How does a binder grip a surface where greasy side chains lie right beside charged ones? It has to cover the nonpolar atoms without stranding a charge away from water. That was the problem posed by small ribosomal subunit protein bS6 from Actinomycetota, and the binder was a nanobody. Everything here, structures and binding outcomes alike, came from prediction rather than experiment.

The target sequence: MMIGYEILLMLDPELPDDRQEEIVARVREGIEGSGGSWGAHDVWGRRRLAYEIDHKAEGVYHLLTFDAEPEALAEVSRVLKITDGVMRHLAVKRTEATGPARPLETRVEHRQDSEDQATPVG

The starting nanobody: QVQLQESGGGLVQAGGSLRLSCAASGSITSNNVAGWYRQAPGKQREFVAISYRGGTDDAGSVKGRFTISRDNAKNTVYLQMNSLEPEDTAVYYCNVFNRLDDYWGQGTQVTVSA

This is the structural model for those sequences.
């Protein structure tokens, strides 16, 4: 059974861009190789302090969206936990509509009022 | 533009508890990431806890002692701090962000005496 998931992935801000893309690509390959369906990869970028006193960032955030069986999510989560440069990740179920009705480009400006039904995994 | 206001800090003896609140002036939805960070004197700001769509994670140094929660209907984020230690003394900051926006509170002082 395919379930809509999101992973909020926090990567070491010192990782080169190509390493960051490699980590995300490995997740995608794991999802698609297990018969899942890749949805989206949104780079939210590094989280900046409200003041840039010393230019430090806590991490670089990526939002990964996909449909997969629970077992595929569990395996991806396991790999992320042991991947160098992955500071943390949160895997959750999507709470509402999945699929193409919400273009990624407008997602940030399109608020959802759905109840928080996400289930933590990991 | 969302403003965040922390409250609930103060002086507490070791072993005690505090509950921090972070009230937002605008809507917080499940699409926002909420978090708590802290900065002790002379140290870098460090991660404490994060919440996104019902999932949570916390720093190893506070694992099992601190719990982040949120009430989106009240636009409020909480940090329940139990079994406080002097090493938890810091200014605690609330953070709410999404892809485009990144909001920080002004911080609330927590002081844990031996």
């Amino acid at each position: 059974m395919m379930i809509g998931y999101e992973i909020l992935l926090m990567l070491d801000p010192e990782l080169p861009d190509d390493r960051q893309e490699e980590i995300v690509a490995r997740v995608r390959e794991g999802i698609e190789g297990s018969g899942g369906s890749w949805g989206a990869h949104d780079v939210w970028g590094r989280r900046r302090l409200a003041y840039e006193i010393d230019h430090k960032a806590e991490g670089v955030y990526h939002l990964l969206t996909f449909d997969a069986e629970p077992e595929a999510l569990a395996e991806v989560s396991r790999v992320l936990k042991i991947t160098d440069g992955v500071m943390r990740h949160l895997a959750v179920k999507r709470t509402e509509a999945t699929g193409p009705a919400r273009p990624l480009e407008t997602r940030v400006e399109h608020r959802q009022d759905s109840e928080d039904q996400a289930t933590p995994v990991g | 533009q969302v403003q965040l206001q922390e409250s609930g800090g103060g002086l507490v003896q070791a072993g005690g508890s505090l509950r921090l609140s972070c009230a937002a002036s605008g809507s917080i939805t499940s699409n926002n990431v909420a978090g708590w960070y802290r900065q002790a004197p002379g140290k870098q700001r460090e991660f404490v806890a994060i919440s996104y769509r019902g999932g949570t994670d916390d720093a190893g140094s506070v694992k099992g002692r601190f719990t982040i929660s949120r009430d989106n209907a009240k636009n409020t984020v909480y940090l329940q701090m139990n079994s406080l230690e002097p090493e938890d003394t810091a200014v605690y900051y609330c953070n709410v962000f999404n892809r485009l926006d990144d909001y920080w509170g002004q911080g609330t002082q927590v002081t844990v005496s031996a």

Residues are numbered sequentially along each chain, not by an antibody scheme. On the target, strands presented the nonpolar L8, W44, L63 and V92 among the charged E6 and R88, and a neighboring loop carried R47 and L49. In the starting model, the binder's V33 lay against L8 and W44. Its CDR2 residues Y52 and R53 engaged the target's E6, while F97 and R99 of CDR3 leaned on W44.

A script chose the mutations, all of them in the binder. Each variant was built on the best design so far, which I'll call the template, and compared with it.

## Variant 1: V33W and R99W

Binding was evaluated for V33W with R99W, and the pair was predicted to hurt it badly. Both original residues had rested on the target's W44, with V33 in CDR1 also touching L8. The variant could not be placed reliably. Two bulky indoles may have crowded that patch, but we cannot tell which mattered more.

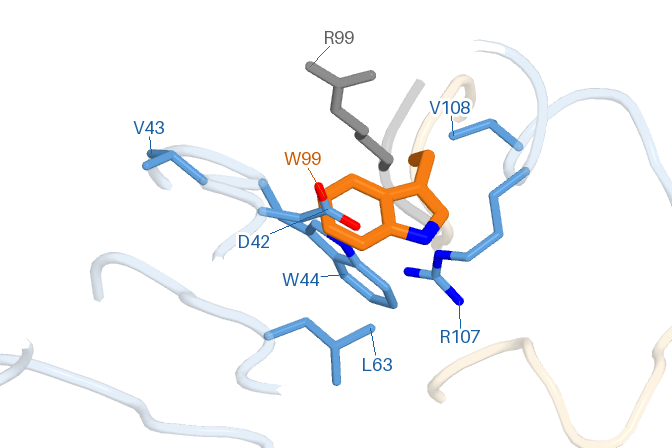
R99W laid onto the earlier pose near target D42, V43 and W44, with the old side chain gray, the new one orange and target residues blue. The close-ups each come from a single predicted structure, whose polar contacts are dashed; the text goes by what most predictions agree on, which may be fewer bonds.

## Variant 2: N95Y and N98M

The prediction for N95Y with N98M was a severe loss of binding, again with no dependable model of the complex. In CDR3, N95 had made no lasting contact and N98 had only grazed the target's W44, so the contacts do not explain this. Perhaps the larger side chains disturbed the loop's shape.

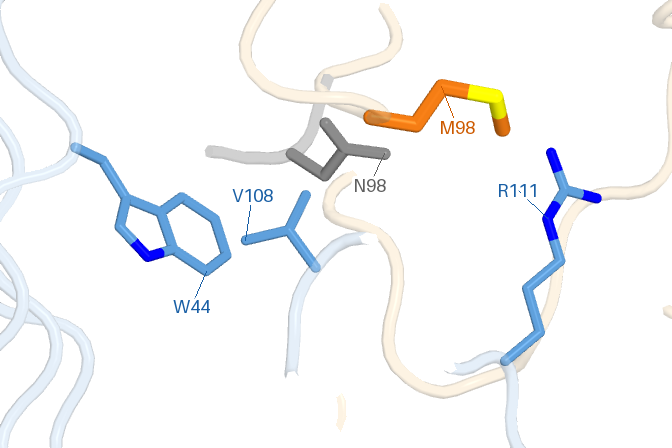
N98M laid onto the earlier pose, with target W44, V108 and R111.

## Variant 3: R99F and L100E

After R99F and L100E, the binder was expected to hold on far more loosely than the template. R99 had lain against the target's W44, L100 had lacked a regular partner, and now no clear binding mode emerged. Arginine can stack on an indole while keeping its charged tip wet, a combination phenylalanine cannot offer, though the added acid might equally have been responsible.

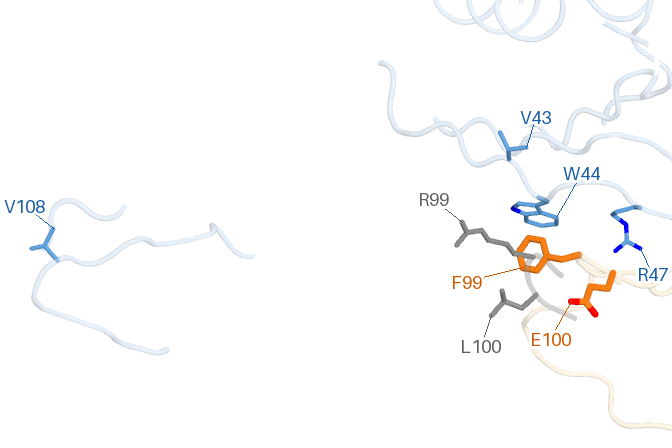
R99F and L100E, with target V43, W44 and R47.

## Variant 4: I50E and R99W

The binder with I50E and R99W fell far short of the template in predicted binding, and its position was uncertain. I50, in CDR2, had sat at the fringe of the target's L8 and L90, an unwelcoming place for a carboxylate. R99W once more removed the arginine from W44. Either could have done the damage.

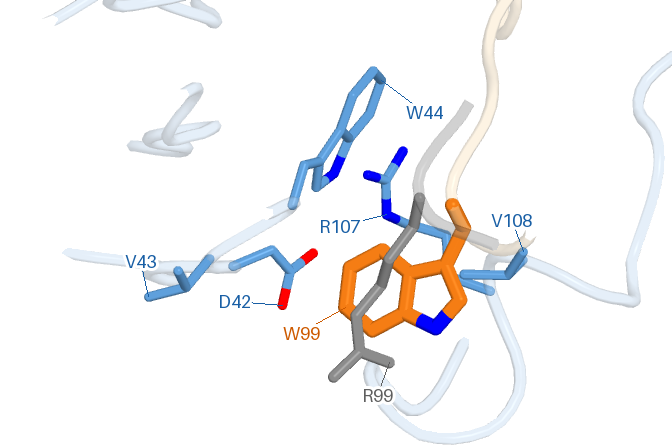
R99W laid onto the earlier pose, with target D42, V43 and W44.

## Variant 5: G54M and R99I

Next came G54M with R99I, which hurt predicted binding plainly, though less severely. G54 in CDR2 had merely brushed the target's D116, and the variant found no convincing placement. Tryptophan, phenylalanine and isoleucine had now all fared poorly at binder position 99. That suggested a preference for arginine beside W44, although each replacement had come with a second mutation.

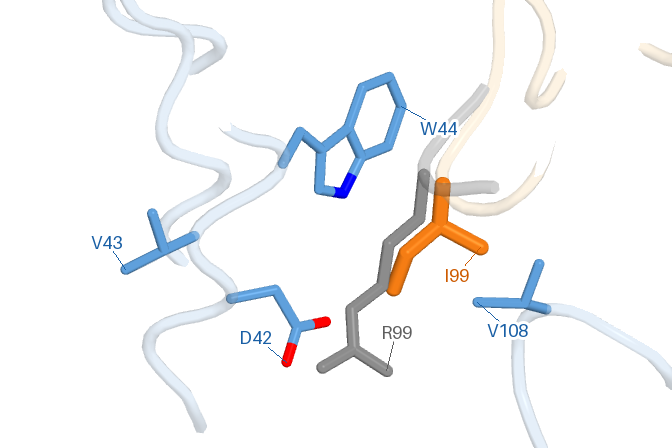
R99I laid onto the earlier pose, with target D42, V43 and W44.

## Variant 6: V33L and D102A

The computed verdict on V33L with D102A was much weaker binding, without a trustworthy pose. Leucine changed the size and branching of the side chain facing the target's L8 and W44. Alanine removed a CDR3 acid that had rested against R47. Poorer fit and lost charge complementarity were both plausible causes.

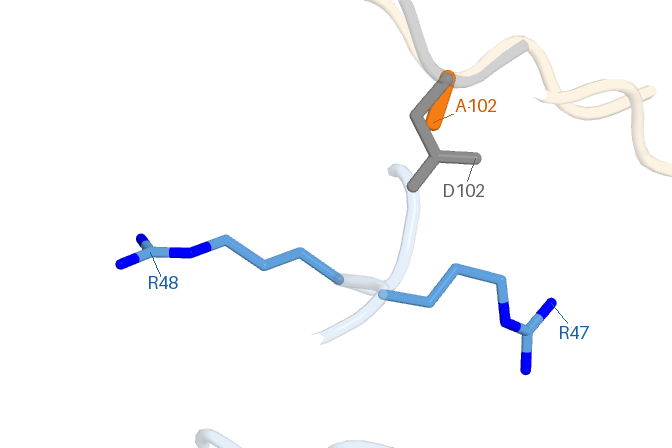
D102A laid onto the earlier pose, with target R47 and R48.

## Variant 7: G55I and D102M

With G55I and D102M, the modelled grip was about as tight as the template's. In CDR2, isoleucine settled against the target's L90 and V92, which glycine had scarcely reached. M102 met E58 instead of R47, and as the binder repositioned, its framework R45 left the target's L49. Gains and losses may have cancelled, and the starting design remained the template.

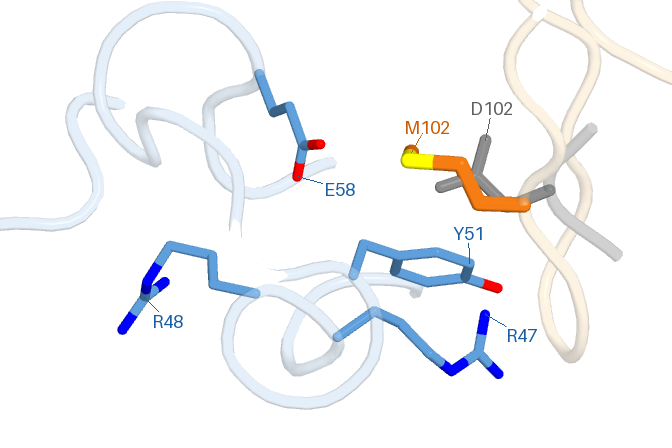
D102M, with target R47, R48, Y51 and E58.

## Variant 8: G55V and D101W

The binder with G55V and D101W was predicted to outbind the template, and both mutations were carried forward. In an adjusted pose, valine covered the target's L90 and V92, much as isoleucine had. Burying those nonpolar side chains was the visible gain. Position 101 in CDR3 had no persistent contact before or after, but an indirect contribution could not be excluded.

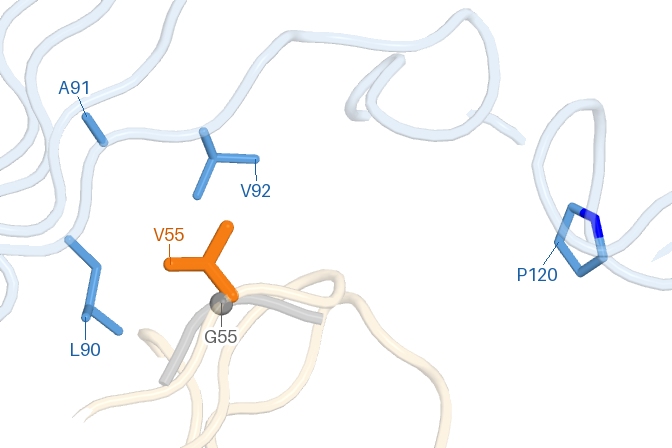
G55V, with target L90, A91 and V92.

## Variant 9: F97L, N98D and L100Y

We then come to F97L, N98D and L100Y, which together helped predicted binding and gave the next template. The smaller L97 kept phenylalanine's contacts with the target's W44 and Y61, but traded R47 for G45. Position 98 exchanged a backbone hydrogen bond to R47 for a main-chain pairing with G45, which the binder's R99 also joined. Y100 bonded backbone to backbone with R46 and R47, where leucine had hardly reached R47.

The binder moved, and its D102 and W104 gave up their earlier packing against R47 and L49, respectively. But W101 now lay across the target's R47, R48 and L49. My inference is that the three mutations let CDR3 line up along the target's backbone, satisfying polar groups on both chains.

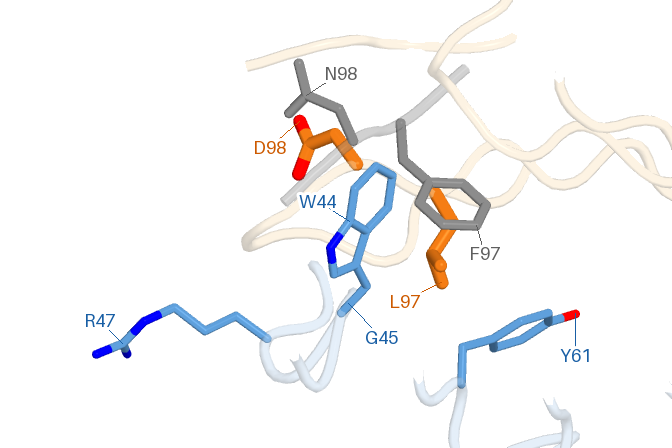
F97L and N98D, with target W44, G45, R47 and Y61.

## Variant 10: D98L, W101E and Y103E

For D98L, W101E and Y103E, the models pointed to a steep drop in binding. D98 had paired with the target's G45, W101 had covered R47 through L49, and Y103 had touched L49. None of their replacements held a contact, and the displaced binder's L97 also left G45. Acids might look suited to an arginine-rich loop, but here they apparently could not stand in for aromatic surface.

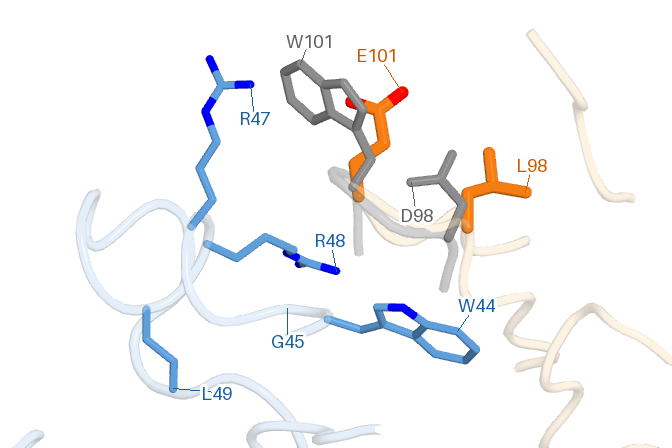
W101E and D98L, with target W44, G45, R47, R48 and L49.

## Variant 11: V33E, W101D and D102A

After V33E, W101D and D102A, the predicted hold was far looser than the template's. E33 kept the target's L8 and formed a salt bridge with R88, but lost W44. D101 offered just a backbone hydrogen bond to R47 in place of tryptophan's broad coverage. A102 touched R47 but lost the main-chain bond to it, along with G45 and R48. The binder's Y37 swung from E58 and Y61 to R88. New polar contacts, it seemed, did not repay the lost packing.

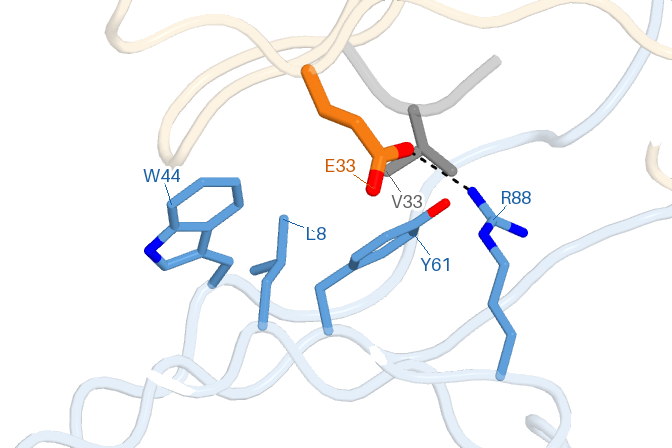
V33E, with target L8, W44, Y61 and R88.

## Variant 12: N31S and I50R

The binder with N31S and I50R underperformed the template by a wide margin in the predictions. Position 31 in CDR1 skimmed the target's W44 either way. I50 had been resting on Y61, whereas arginine reached M10 and brought its positive charge near the target's R88. The binder's D57 gained a salt bridge to R88, but Y37 lost its hydrogen bond to Y61 and R45 lost E58. Repulsion may have driven that rearrangement.

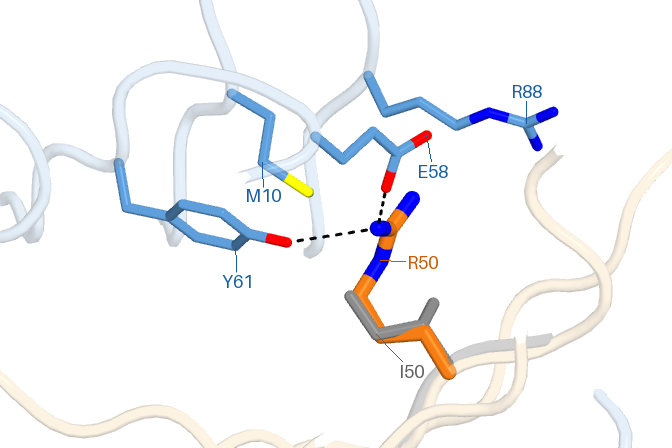
I50R, with the old binder laid onto the new pose beside target M10, E58, Y61 and R88.

## Variant 13: V33Y and W101G

Evaluating V33Y with W101G gave a large fall in computed binding. Although larger than valine, tyrosine lost the target's W44 and only skirted L8 and L90. Glycine retained little of tryptophan's contact with the target loop. In the altered pose, the binder's D98 and R99 both lost their backbone bonds to G45. Every replacement of V33 or W101 had accompanied a large loss, though none was tested alone.

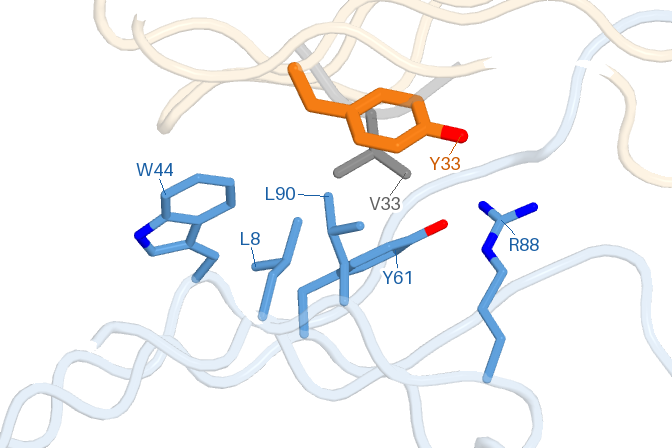
V33Y, with target L8, W44, Y61, R88 and L90.

## Variant 14: N31V and Y52K

N31V with Y52K appeared, by prediction, to damage binding heavily, leaving no credible pose. N31 had been marginal, but Y52 had hydrogen bonded to the target's E6 while nestling among L8, W44, L63 and V92. Lysine might pair with E6, yet it would put a charge where a ring had covered nonpolar surface. That made it the likelier culprit.

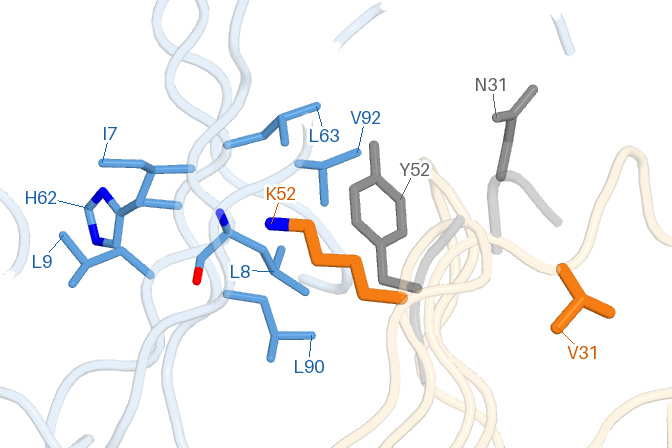
Y52K and N31V laid onto the earlier pose, with target L8, L63, L90 and V92.

## Variant 15: D102E and Y103R

After D102E and Y103R, the binder was expected to hold about as tightly as the template, which was retained. E102 only brushed the target's R47 and L49, giving up aspartate's contacts with G45 and R48 and its backbone bond to R47. R103 left L49. The binder's L97 and D98 also parted from G45, while I50 gained M10. The contacts do not explain why so much loss cost so little, but these details were evidently not all essential.

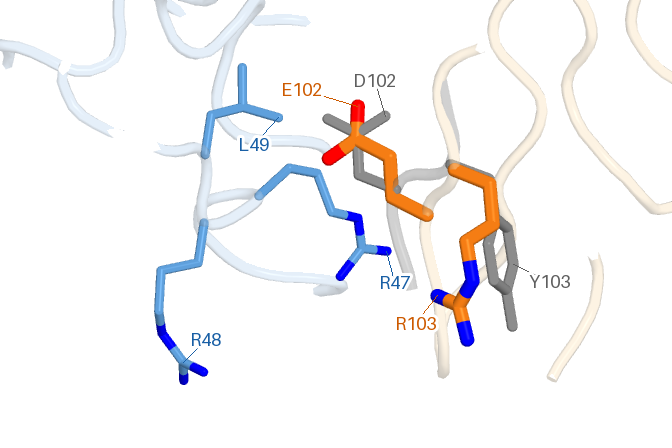
D102E and Y103R, with the old binder laid onto the new pose beside target R47, R48 and L49.

## Variant 16: N31G and N32Q

The binder with N31G and N32Q bettered the template in predicted binding, and both mutations were kept. Position 31 still just grazed the target's W44, and position 32 still had no stable partner. An effect on the shape of CDR1 was possible, but the contacts gave no explanation.

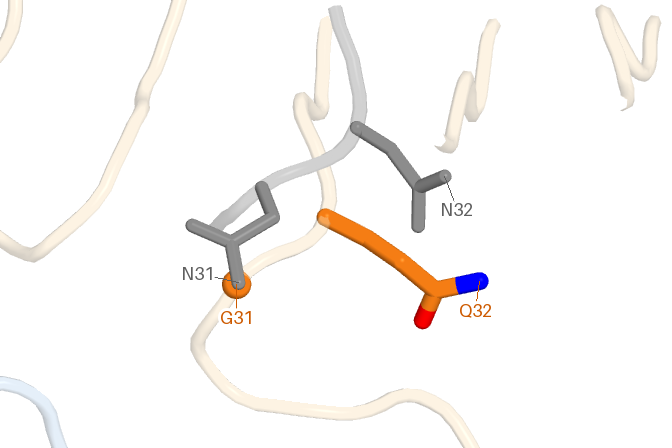
N31G and N32Q, with no target residue close enough to be drawn.

## What the target asked for

Variant 16 was the best design overall, with a confidently modelled interface and far better predicted binding than the start. It carried N31G, N32Q, G55V, F97L, N98D, L100Y and D101W.

Its sequence: QVQLQESGGGLVQAGGSLRLSCAASGSITSGQVAGWYRQAPGKQREFVAISYRGVTDDAGSVKGRFTISRDNAKNTVYLQMNSLEPEDTAVYYCNVLDRYWDYWGQGTQVTVSA

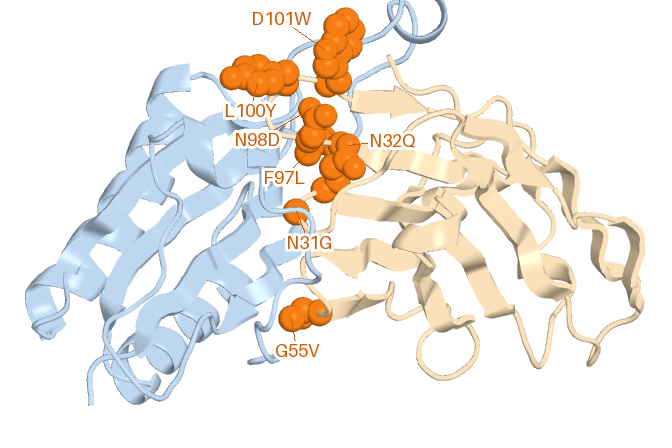
The whole final complex, with the target pale blue, the binder pale orange and side chains that differ from the start as orange spheres.

So what did the predictions favor? Mutations always came in groups, so the assignments are inferences. On the target's strands, the models favored compact nonpolar side chains: binder V33 against L8 and W44, I50 against Y61, V55 over L90 and V92, and L97 beside W44 and Y61. Among them, Y52 supplied both a ring for the hydrophobic patch and a hydroxyl for E6.

Along the target's loop from G45 to L49, they favored backbone pairing by binder residues 98 to 100 and 102, with a broad aromatic at 101. Around the edges they favored matched charges: binder R53 with E6, R99 with D42, D102 with R48, and framework R45 with E52 and E58. Positions 102 and 103 allowed some latitude.

The predictions argued against larger or charged residues at 33, either charge at 50, lysine at 52, hydrophobic replacements for R99, and acids or glycine in place of W101. The favored design covered the nonpolar patches, followed the exposed backbone and paired its charges at the rim.